# Side-chain swaps in a nanobody directed at the ribonuclease P protein

The surface covered by the binder lay on the protein component of ribonuclease P from a Gammaproteobacteria bacterium. It took in a helical stretch, neighbouring strands and nearby loops, where arginines and lysines stood among aromatic and aliphatic side chains. The binder was a nanobody (VHH). Structures and outcomes alike were computed, and no affinity measurement supports them.

Target sequence: MVAEWSFPRTRKLRKPDEFGRVYRDNQHRVRGQYFTVLAFSRFREVDNNCAGDTIRQSIGVTRLGVVVSKKVSKLAVQRNRIKRLIRESFRHQDFLPKGVDFVVIAKPKASQASNEQLVKELTDLWKKVHRRCATYSSP

Starting nanobody: QVQLVESGGGLVQAGGSLRLSCAASGSFGDDLYMGWYRQAPGKQRELVAAIFGLDLTEYADSVKGRFTLSRDNAKNTVYLQMNSLKPEDTAVYYCNVHSDRSYWGQGTQVTVSS

The predicted pose of the binder on its target:
């Protein structure tokens, strides 16, 4: 039984400079009708002491930033509904790459969509961005 | 293709004000990042201020409280209002727009005399 442990629920992007880093430096961007997902993989070079060479290694925990502005809805209850669906969809991912900052940006159309429509698209977008992160950070 | 038009630089005495503008042409999504960097002679280019998403902003610590960034979404234009200018603000200011890649303006000189 694999425990649901891969990412603490309290790991959020909070500071504007953290969001700004993802907006300007992301390696992967996937867009849908209701959302855009940006992914910024963090790496550092480390010495491979056994081989004496330098390799890139993902560092830190994976984090999530959520952007649902008042242009999506002026109603706080609606913005909170969309934020909750985004966070819930993130937690349902079976396996996430380590060391990635994700930003999910809601589009104005999201306010008019059903929960089922939003969750379906989020699931599709998480699959797409995960595939791109996997090929980028391979082997 | 994105084209950037910068304006508003010049010479000003310390304590004065300038307003830079940067108009971007092209089609941009909800992931747009727009802002200003500056480079003084002999120094590395540094962030001054940026706006991204609909209303998120970041500022360099050295300009907080003196500079204000705003955006006119209808014109895809950002404005940098620079108040209480100091000689150390003297630099070439570059507009930066990032979406699928980074686009840079040609730069505009700001000179603050004491």
């Amino acid at each position: 039984m694999v425990a649901e442990w891969s990412f603490p629920r309290t790991r959020k992007l909070r500071k504007p400079d953290e969001f700004g880093r993802v907006y300007r430096d992301n390696q992967h961007r996937v867009r849908g009708q209701y959302f855009t997902v940006l992914a910024f993989s963090r790496f550092r070079e480390v010495d491979n002491n056994c081989a004496g060479d330098t390799i890139r290694q993902s560092i830190g925990v994976t984090r999530l930033g959520v952007v649902v502005s008042k242009k999506v809805s002026k109603l706080a209850v609606q913005r909170n509904r969309i934020k909750r669906l985004i966070r819930e969809s993130f937690r349902h991912q079976d396996f996430l790459p380590k060391g990635v900052d994700f930003v999910v940006i809601a589009k104005p159309k999201a306010s008019q969509a059903s929960n089922e429509q939003l969750v379906k698209e989020l699931t599709d977008l998480w699959k797409k961005v995960h595939r791109r992160c996997a090929t980028y950070s391979s082997p | 293709q994105v084209q950037l038009v910068e304006s508003g630089g010049g010479l000003v005495q310390a304590g004065g004000s300038l307003r830079l503008s940067c108009a971007a042409s092209g089609s941009f999504g909800d992931d747009l990042y727009m802002g200003w960097y500056r480079q003084a002679p002999g120094k590395q280019r540094e962030l001054v201020a940026a706006i991204f998403g609909l209303d998120l902003t970041e500022y360099a610590d050295s300009v907080k409280g003196r500079f204000t960034l705003s955006r006119d979404n209808a014109k895809n234009t950002v404005y940098l209002q620079m108040n209480s200018l100091k000689p150390e603000d003297t630099a070439v200011y570059y507009c930066n727009v990032h979406s699928d890649r980074s686009y840079w303006g040609q730069g505009t000189q700001v000179t603050v005399s004491s």

Residues are numbered sequentially along each chain, not by an antibody scheme. In the starting model, the binder's CDR1 and CDR2 spanned the target's helical stretch, strands and loops, while CDR3 met target R24 and R29. In each round a script made one or more swaps in the best design so far, the incumbent, and the variant was compared with it. All swaps were in the binder.

## 1. T57→F

Relative to the incumbent, T57→F was predicted to leave the association with the target about the same. This CDR2 threonine only grazed target P16, and phenylalanine did no more. The larger ring apparently found nothing to rest against, and the starting design remained the incumbent.

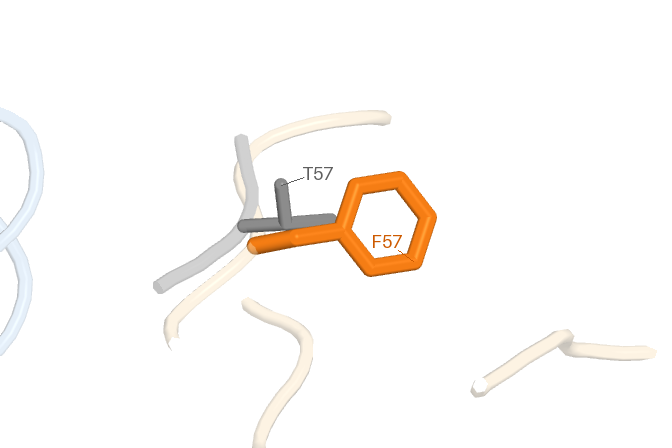
T57→F, with the old side chain gray and the new one orange; target residues, blue in these close-ups, are too distant to be drawn here. Throughout, dashed lines are the polar contacts of just the one model drawn; the text follows the consensus of the predictions, so the two can differ.

## 2. D31→E and S99→G

With D31→E and S99→G, the binder was expected to hold the target less avidly. In CDR1, glutamate kept the aspartate's salt bridges to target R29 and R31, but leaned on target T36 in place of L38. In CDR3, glycine preserved the backbone hydrogen bond to target R29. Binder Y33 also lost touch with target G20. The longer acid or the more flexible glycine may have unsettled the fit, but their effects could not be separated. Neither was kept.

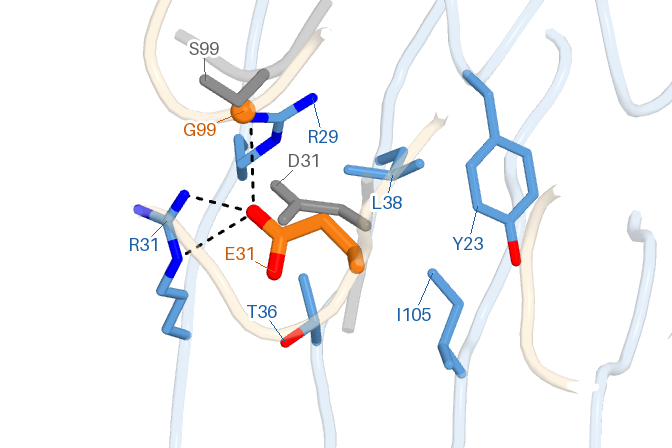
D31→E and S99→G, with target Y23, R29, R31, T36, L38 and I105.

## 3. Y33→E

If Y33→E was made, the binder was predicted to bind far worse. This CDR1 tyrosine had lain against target G20, Y23 and R24 and hydrogen-bonded to R24, whereas the variant could not be placed with confidence. An acid might seem a natural partner for arginine, but it presumably could not replace the ring's broad contact with the helix. Tyrosine stayed.

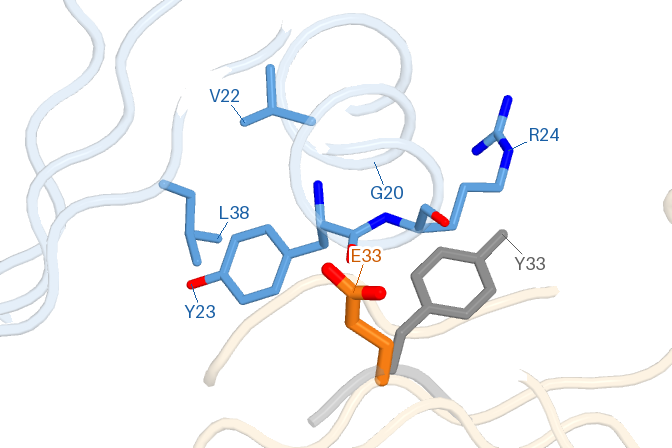
Y33→E laid onto the earlier design's pose, with target G20, V22, Y23, R24 and L38.

## 4. Y33→K

Y33→K amounted to a large downgrade in predicted binding. The tyrosine's seat on target G20, Y23 and R24 again gave way to an uncertain pose. Lysine would bring positive charge close to that arginine, but since both charges had fared badly, loss of the phenolic ring was the likelier common cause. The swap was discarded.

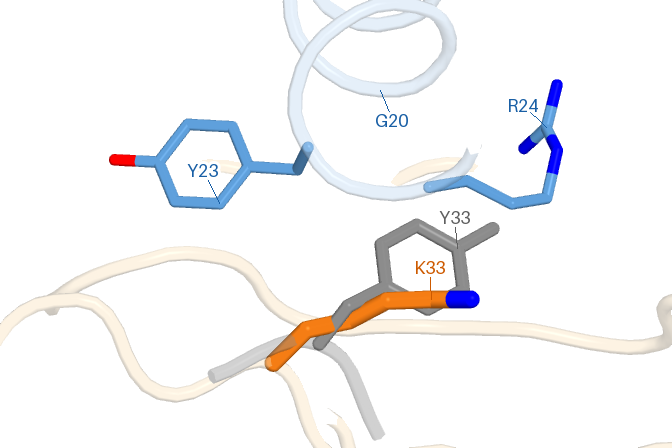
Y33→K, with target G20, Y23 and R24.

## 5. E58→G

Compared with the incumbent, E58→G greatly weakened the modelled association. The CDR2 glutamate had formed a salt bridge with target R24, and with glycine no reliable pose emerged. Glycine has no side chain to reach the target helix and also loosens the backbone, either of which could have mattered. The incumbent stood.

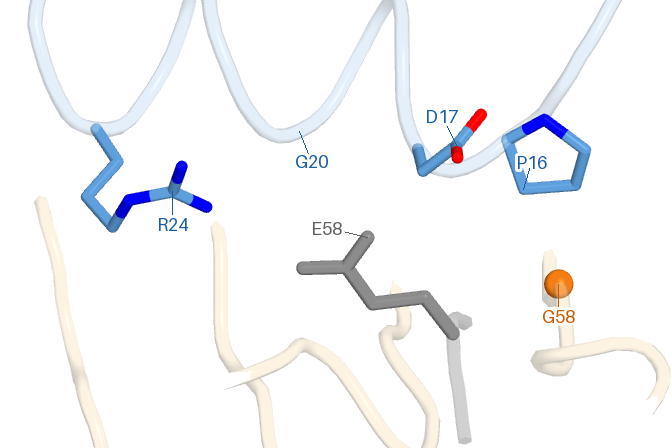
E58→G, with target P16, D17, G20 and R24.

## 6. D30→Q

With D30→Q, the binder was expected to bind much less avidly. This CDR1 aspartate had hydrogen-bonded to target T36 and rested against target I105 and K107; the glutamine variant had no dependable placement. Glutamine can also form hydrogen bonds, but it is longer and neutral, which suggested that a short acid suited this spot beside a lysine. Aspartate was retained.

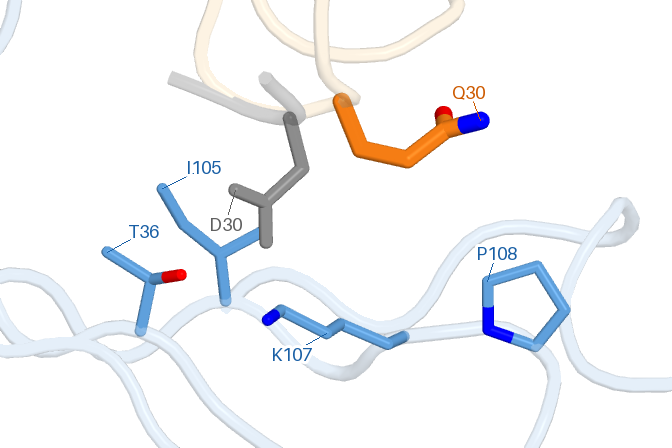
D30→Q, with target T36, I105, K107 and P108.

## 7. F52→W

Once F52→W was made, the binder was predicted to bind worse. In CDR2, phenylalanine had covered target P16, F19, G20 and Y23, whereas tryptophan met only G20 and Y23. Binder H98 gained a hydrogen bond to the backbone of target N26, but binder D31 left target L38, and binder Y33 lost both its contact with target G20 and its hydrogen bond to R24. The larger ring seemed to fit the helix poorly and disturb its neighbours, and it was not adopted.

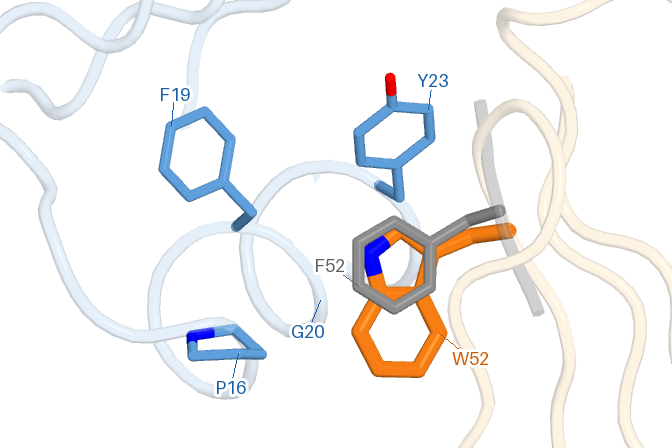
F52→W, with target P16, F19, G20 and Y23.

## 8. D31→N and E58→N

Together, D31→N and E58→N counted as a large downgrade to computed binding. Binder D31 had paired with target R29 and R31, and binder E58 with target R24; the variant yielded no trustworthy pose. Asparagine cannot form these salt bridges, and at position 58 it also shortens the side chain. The loss could not be assigned to either swap alone, and both were dropped.

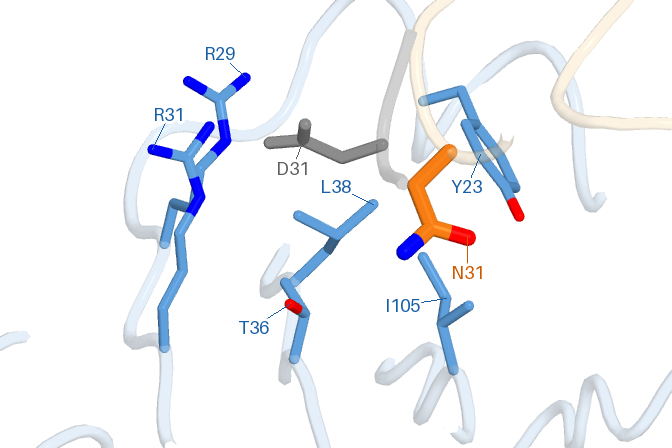
D31→N laid onto the earlier design's pose, with target Y23, R29, R31, T36, L38 and I105.

## 9. F52→H

Against the incumbent, F52→H weakened the predicted association. Like tryptophan, histidine kept target G20 and Y23 but gave up P16 and F19. Binder G53 gained a backbone hydrogen bond to target Y23, while binder D31 lost contact with target L38. As a smaller and a larger ring had both fallen short, the site appeared to prefer phenylalanine's shape and wholly nonpolar face. Phenylalanine remained.

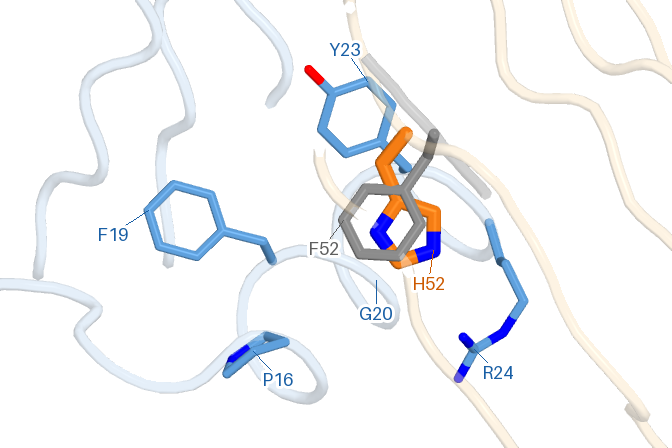
F52→H, with target P16, F19, G20, Y23 and R24.

## 10. D30→F

With D30→F, the binder was expected to grip the target far less well. The aspartate's contacts with target T36, I105 and K107 were replaced by no well-defined pose. A phenyl ring might have suited the isoleucine, but it offers neither a hydrogen bond nor a charge. As with glutamine, extra bulk and loss of the acid were plausible causes, and the swap was set aside.

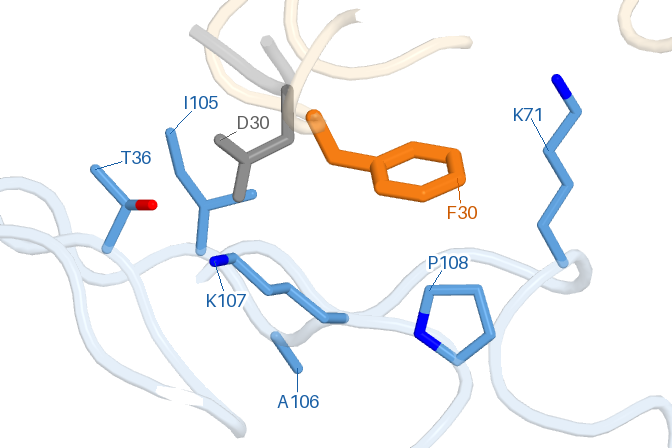
D30→F, with target T36, K71, I105, A106, K107 and P108.

## 11. L54→Y

If L54→Y was made, the binder was predicted to bind far better. At this CDR2 position, leucine and tyrosine both rested on target loop residues S69 and K71. A flat ring with a polar hydroxyl may suit a lysine's long chain and an exposed serine better than leucine does. Elsewhere, D100 in the binder's CDR3 gained salt bridges to target R29 and R31, and binder F52 left target P16. Some of the benefit may therefore have come from a shift across the interface. This variant became the incumbent.

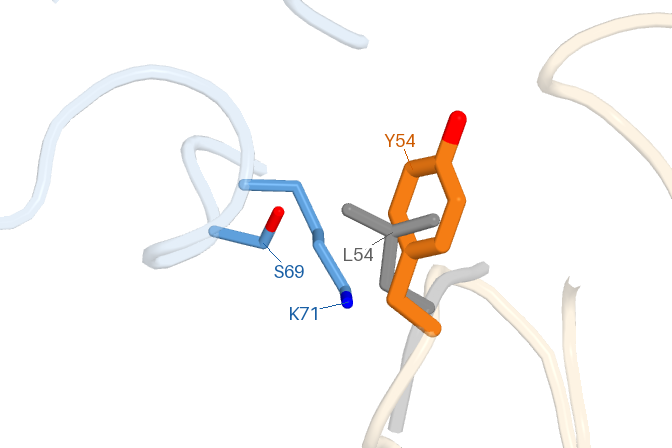
L54→Y, with target S69 and K71.

## 12. L56→A

L56→A was a downgrade to predicted binding. The CDR2 leucine had leaned on target F19, while alanine made no lasting contact, and binder D100 lost its salt bridge to target R29. A methyl group was probably too short to cover this nonpolar patch, so leucine was kept.

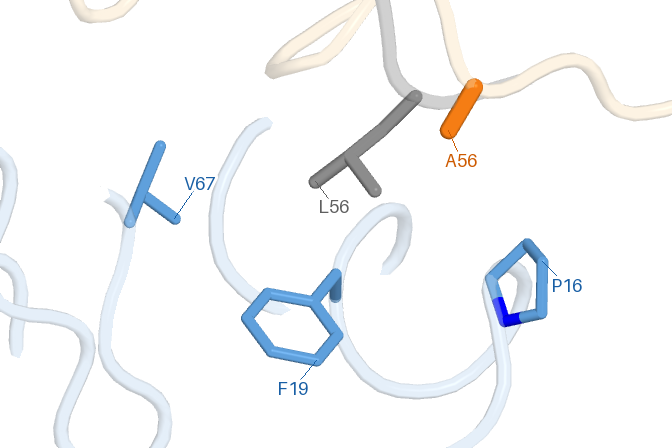
L56→A, with target P16, F19 and V67.

## 13. Y33→H

Relative to the incumbent, Y33→H sharply weakened the computed association. Histidine still touched target R24, but lost the tyrosine's hydrogen bond to it and the contacts with target G20 and Y23. Binder F52 also came away from target F19. Aromatic character alone seemed insufficient without tyrosine's size and reach, and the incumbent was unchanged.

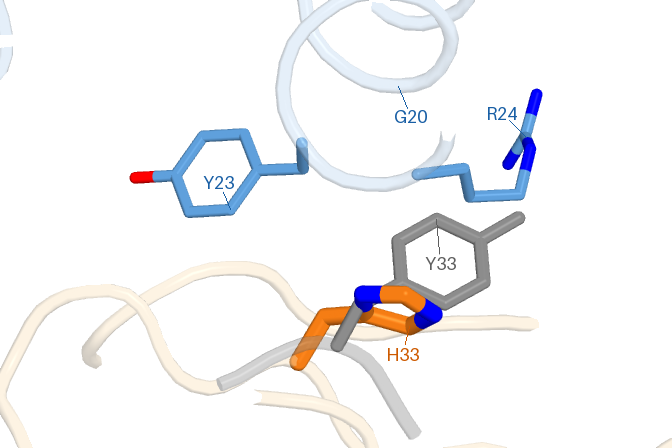
Y33→H, with target G20, Y23 and R24.

## 14. Y54→V and E58→D

With Y54→V and E58→D, the binder was expected to bind much less avidly. Valine kept target S69 but not K71. The incumbent's glutamate had touched target P16 and D17 and paired with R24, whereas aspartate made no persistent contact despite its identical charge. Binder F52 regained target P16, but binder D30 abandoned target T36, I105 and K107 for a salt bridge with K71. Both swaps shortened a side chain, so lost reach was a reasonable inference, although their shares were unknown. Neither was carried forward.

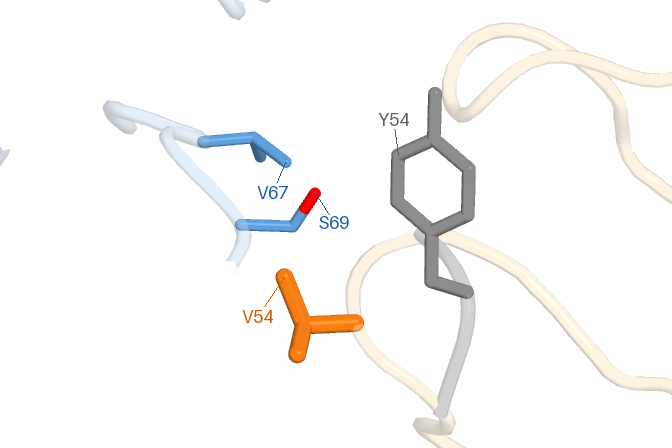
Y54→V, with the old binder laid onto the new pose and target V67 and S69 drawn.

## 15. G53→D

Once G53→D was made, the binder was predicted to bind far worse. This CDR2 glycine had only brushed target Y23, V67 and S69. Aspartate pressed against target V67 and I105, binder D55 came to touch target S69, and binder D30 lost target I105. Placing a charge against nonpolar strand residues was probably costly, and the loop may also have needed glycine's flexibility. Glycine stayed.

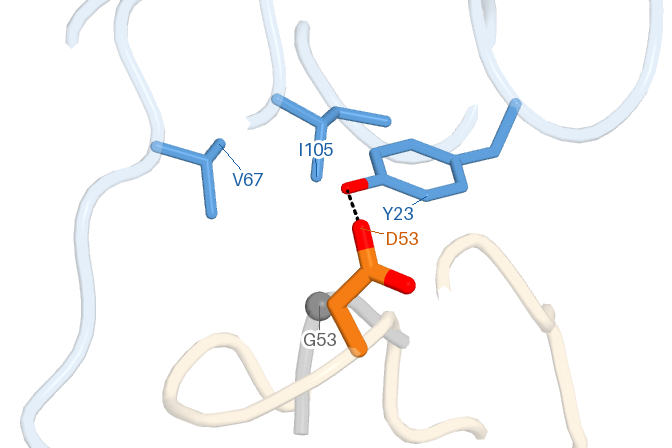
G53→D, with target Y23, V67 and I105.

## 16. Y33→E

Y33→E, now made in the design carrying Y54, was again a large downgrade to modelled binding. The binder adopted a different pose, in which glutamate formed a salt bridge with target R29 and a hydrogen bond with T36. These evidently did not make up for the tyrosine's hold on target G20, Y23 and R24, suggesting that the ring helped to set the binder's orientation. The swap was not kept.

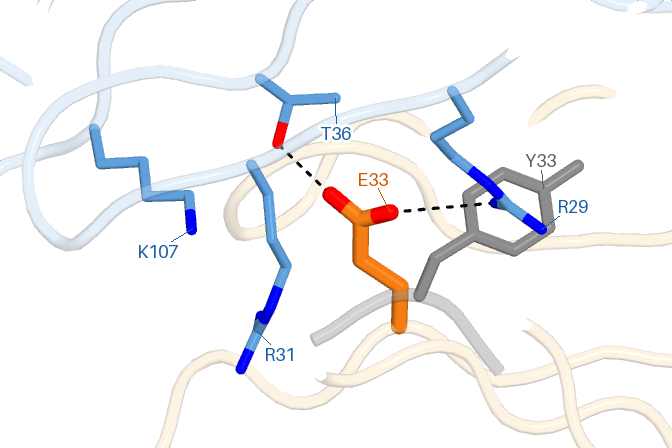
Y33→E, with the old binder laid onto the new pose and target R29, R31, T36 and K107 drawn.

## 17. L32→T and E58→Q

Compared with the incumbent, L32→T and E58→Q strengthened the predicted association. In CDR1, threonine only skimmed target Y23, as leucine had. Glutamine gave up the glutamate's salt bridge to target R24 and its packing against P16 and D17, and hydrogen-bonded to D17 instead. Binder D31 gained contact with target T36. Glutamine preserves glutamate's length without setting a negative charge beside the target's aspartate, which could explain why it was accommodated when shorter residues were not. Neither swap was tested alone, and both entered the new incumbent.

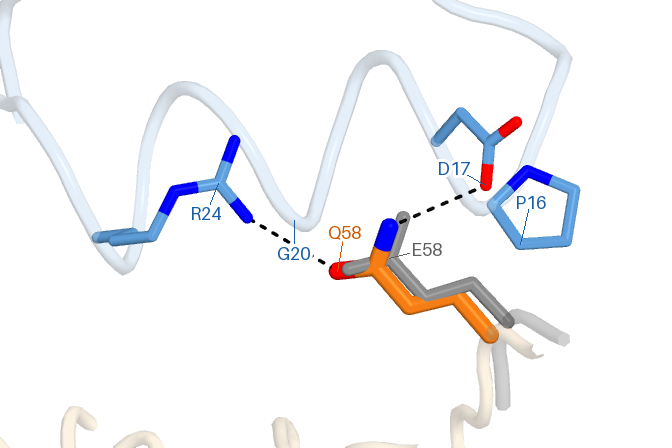
E58→Q, with target P16, D17, G20 and R24.

## 18. M34→V

With M34→V, the binder was expected to hold the target more avidly. Neither residue made sustained contact with the target from this CDR1 position, and binder Q58 exchanged its hydrogen bond to target D17 for a packing contact. The contacts did not explain the gain, though a β-branched residue may have steadied the backbone next to binder Y33. The swap was kept.

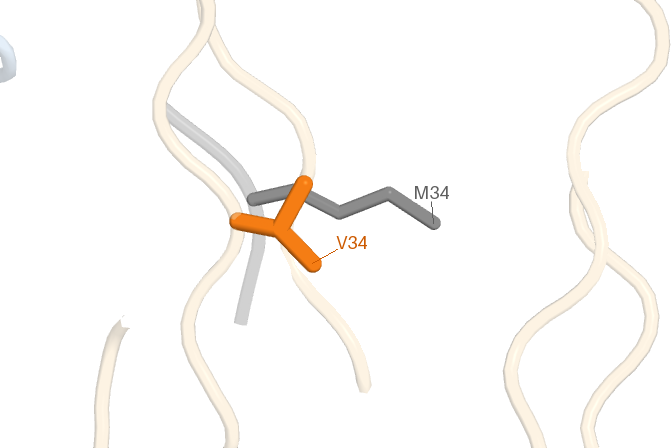
M34→V, with no target residue near enough to be drawn.

## The resulting design and what the target favored

The best design overall carried L32→T, M34→V, L54→Y and E58→Q. It was predicted to bind far better than the starting nanobody, and its interface was modelled with confidence.

Final nanobody: QVQLVESGGGLVQAGGSLRLSCAASGSFGDDTYVGWYRQAPGKQRELVAAIFGYDLTQYADSVKGRFTLSRDNAKNTVYLQMNSLKPEDTAVYYCNVHSDRSYWGQGTQVTVSS

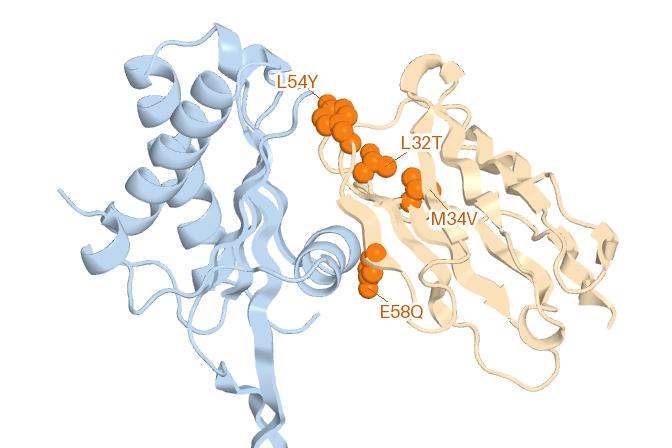
The whole final complex, with the target pale blue, the binder pale orange and the side chains that differ from the start as orange spheres.

On the target helix, the predictions favored tyrosine at binder position 33, against target Y23 and R24, and phenylalanine at 52, against target F19, G20 and Y23. Binder L56 extended this nonpolar cover over target F19 and V67, and tyrosine at 54 suited the target loop at S69 and K71. Position 58 appeared to need reach more than charge, with glutamine meeting target D17.

Along the target's basic strands and loop, the favored design used aspartates: binder D30 at target T36, I105 and K107, and binder D31 and D100 at target R29 and R31. Binder H98 hydrogen-bonded to the backbone of target R24, and the backbone of binder S99 to target R29, although H98 and D100 were never varied and S99 only in combination.

The predictions argued against charged or smaller residues at binder position 33, other rings at 52, bulkier neutral residues at 30, and shorter side chains at 56 or 58. Although the target was rich in positive charge, they favored acids only where these met polar or basic partners without displacing an aromatic contact, and preferred glycine to an acid at binder position 53, beside the target's nonpolar V67 and I105.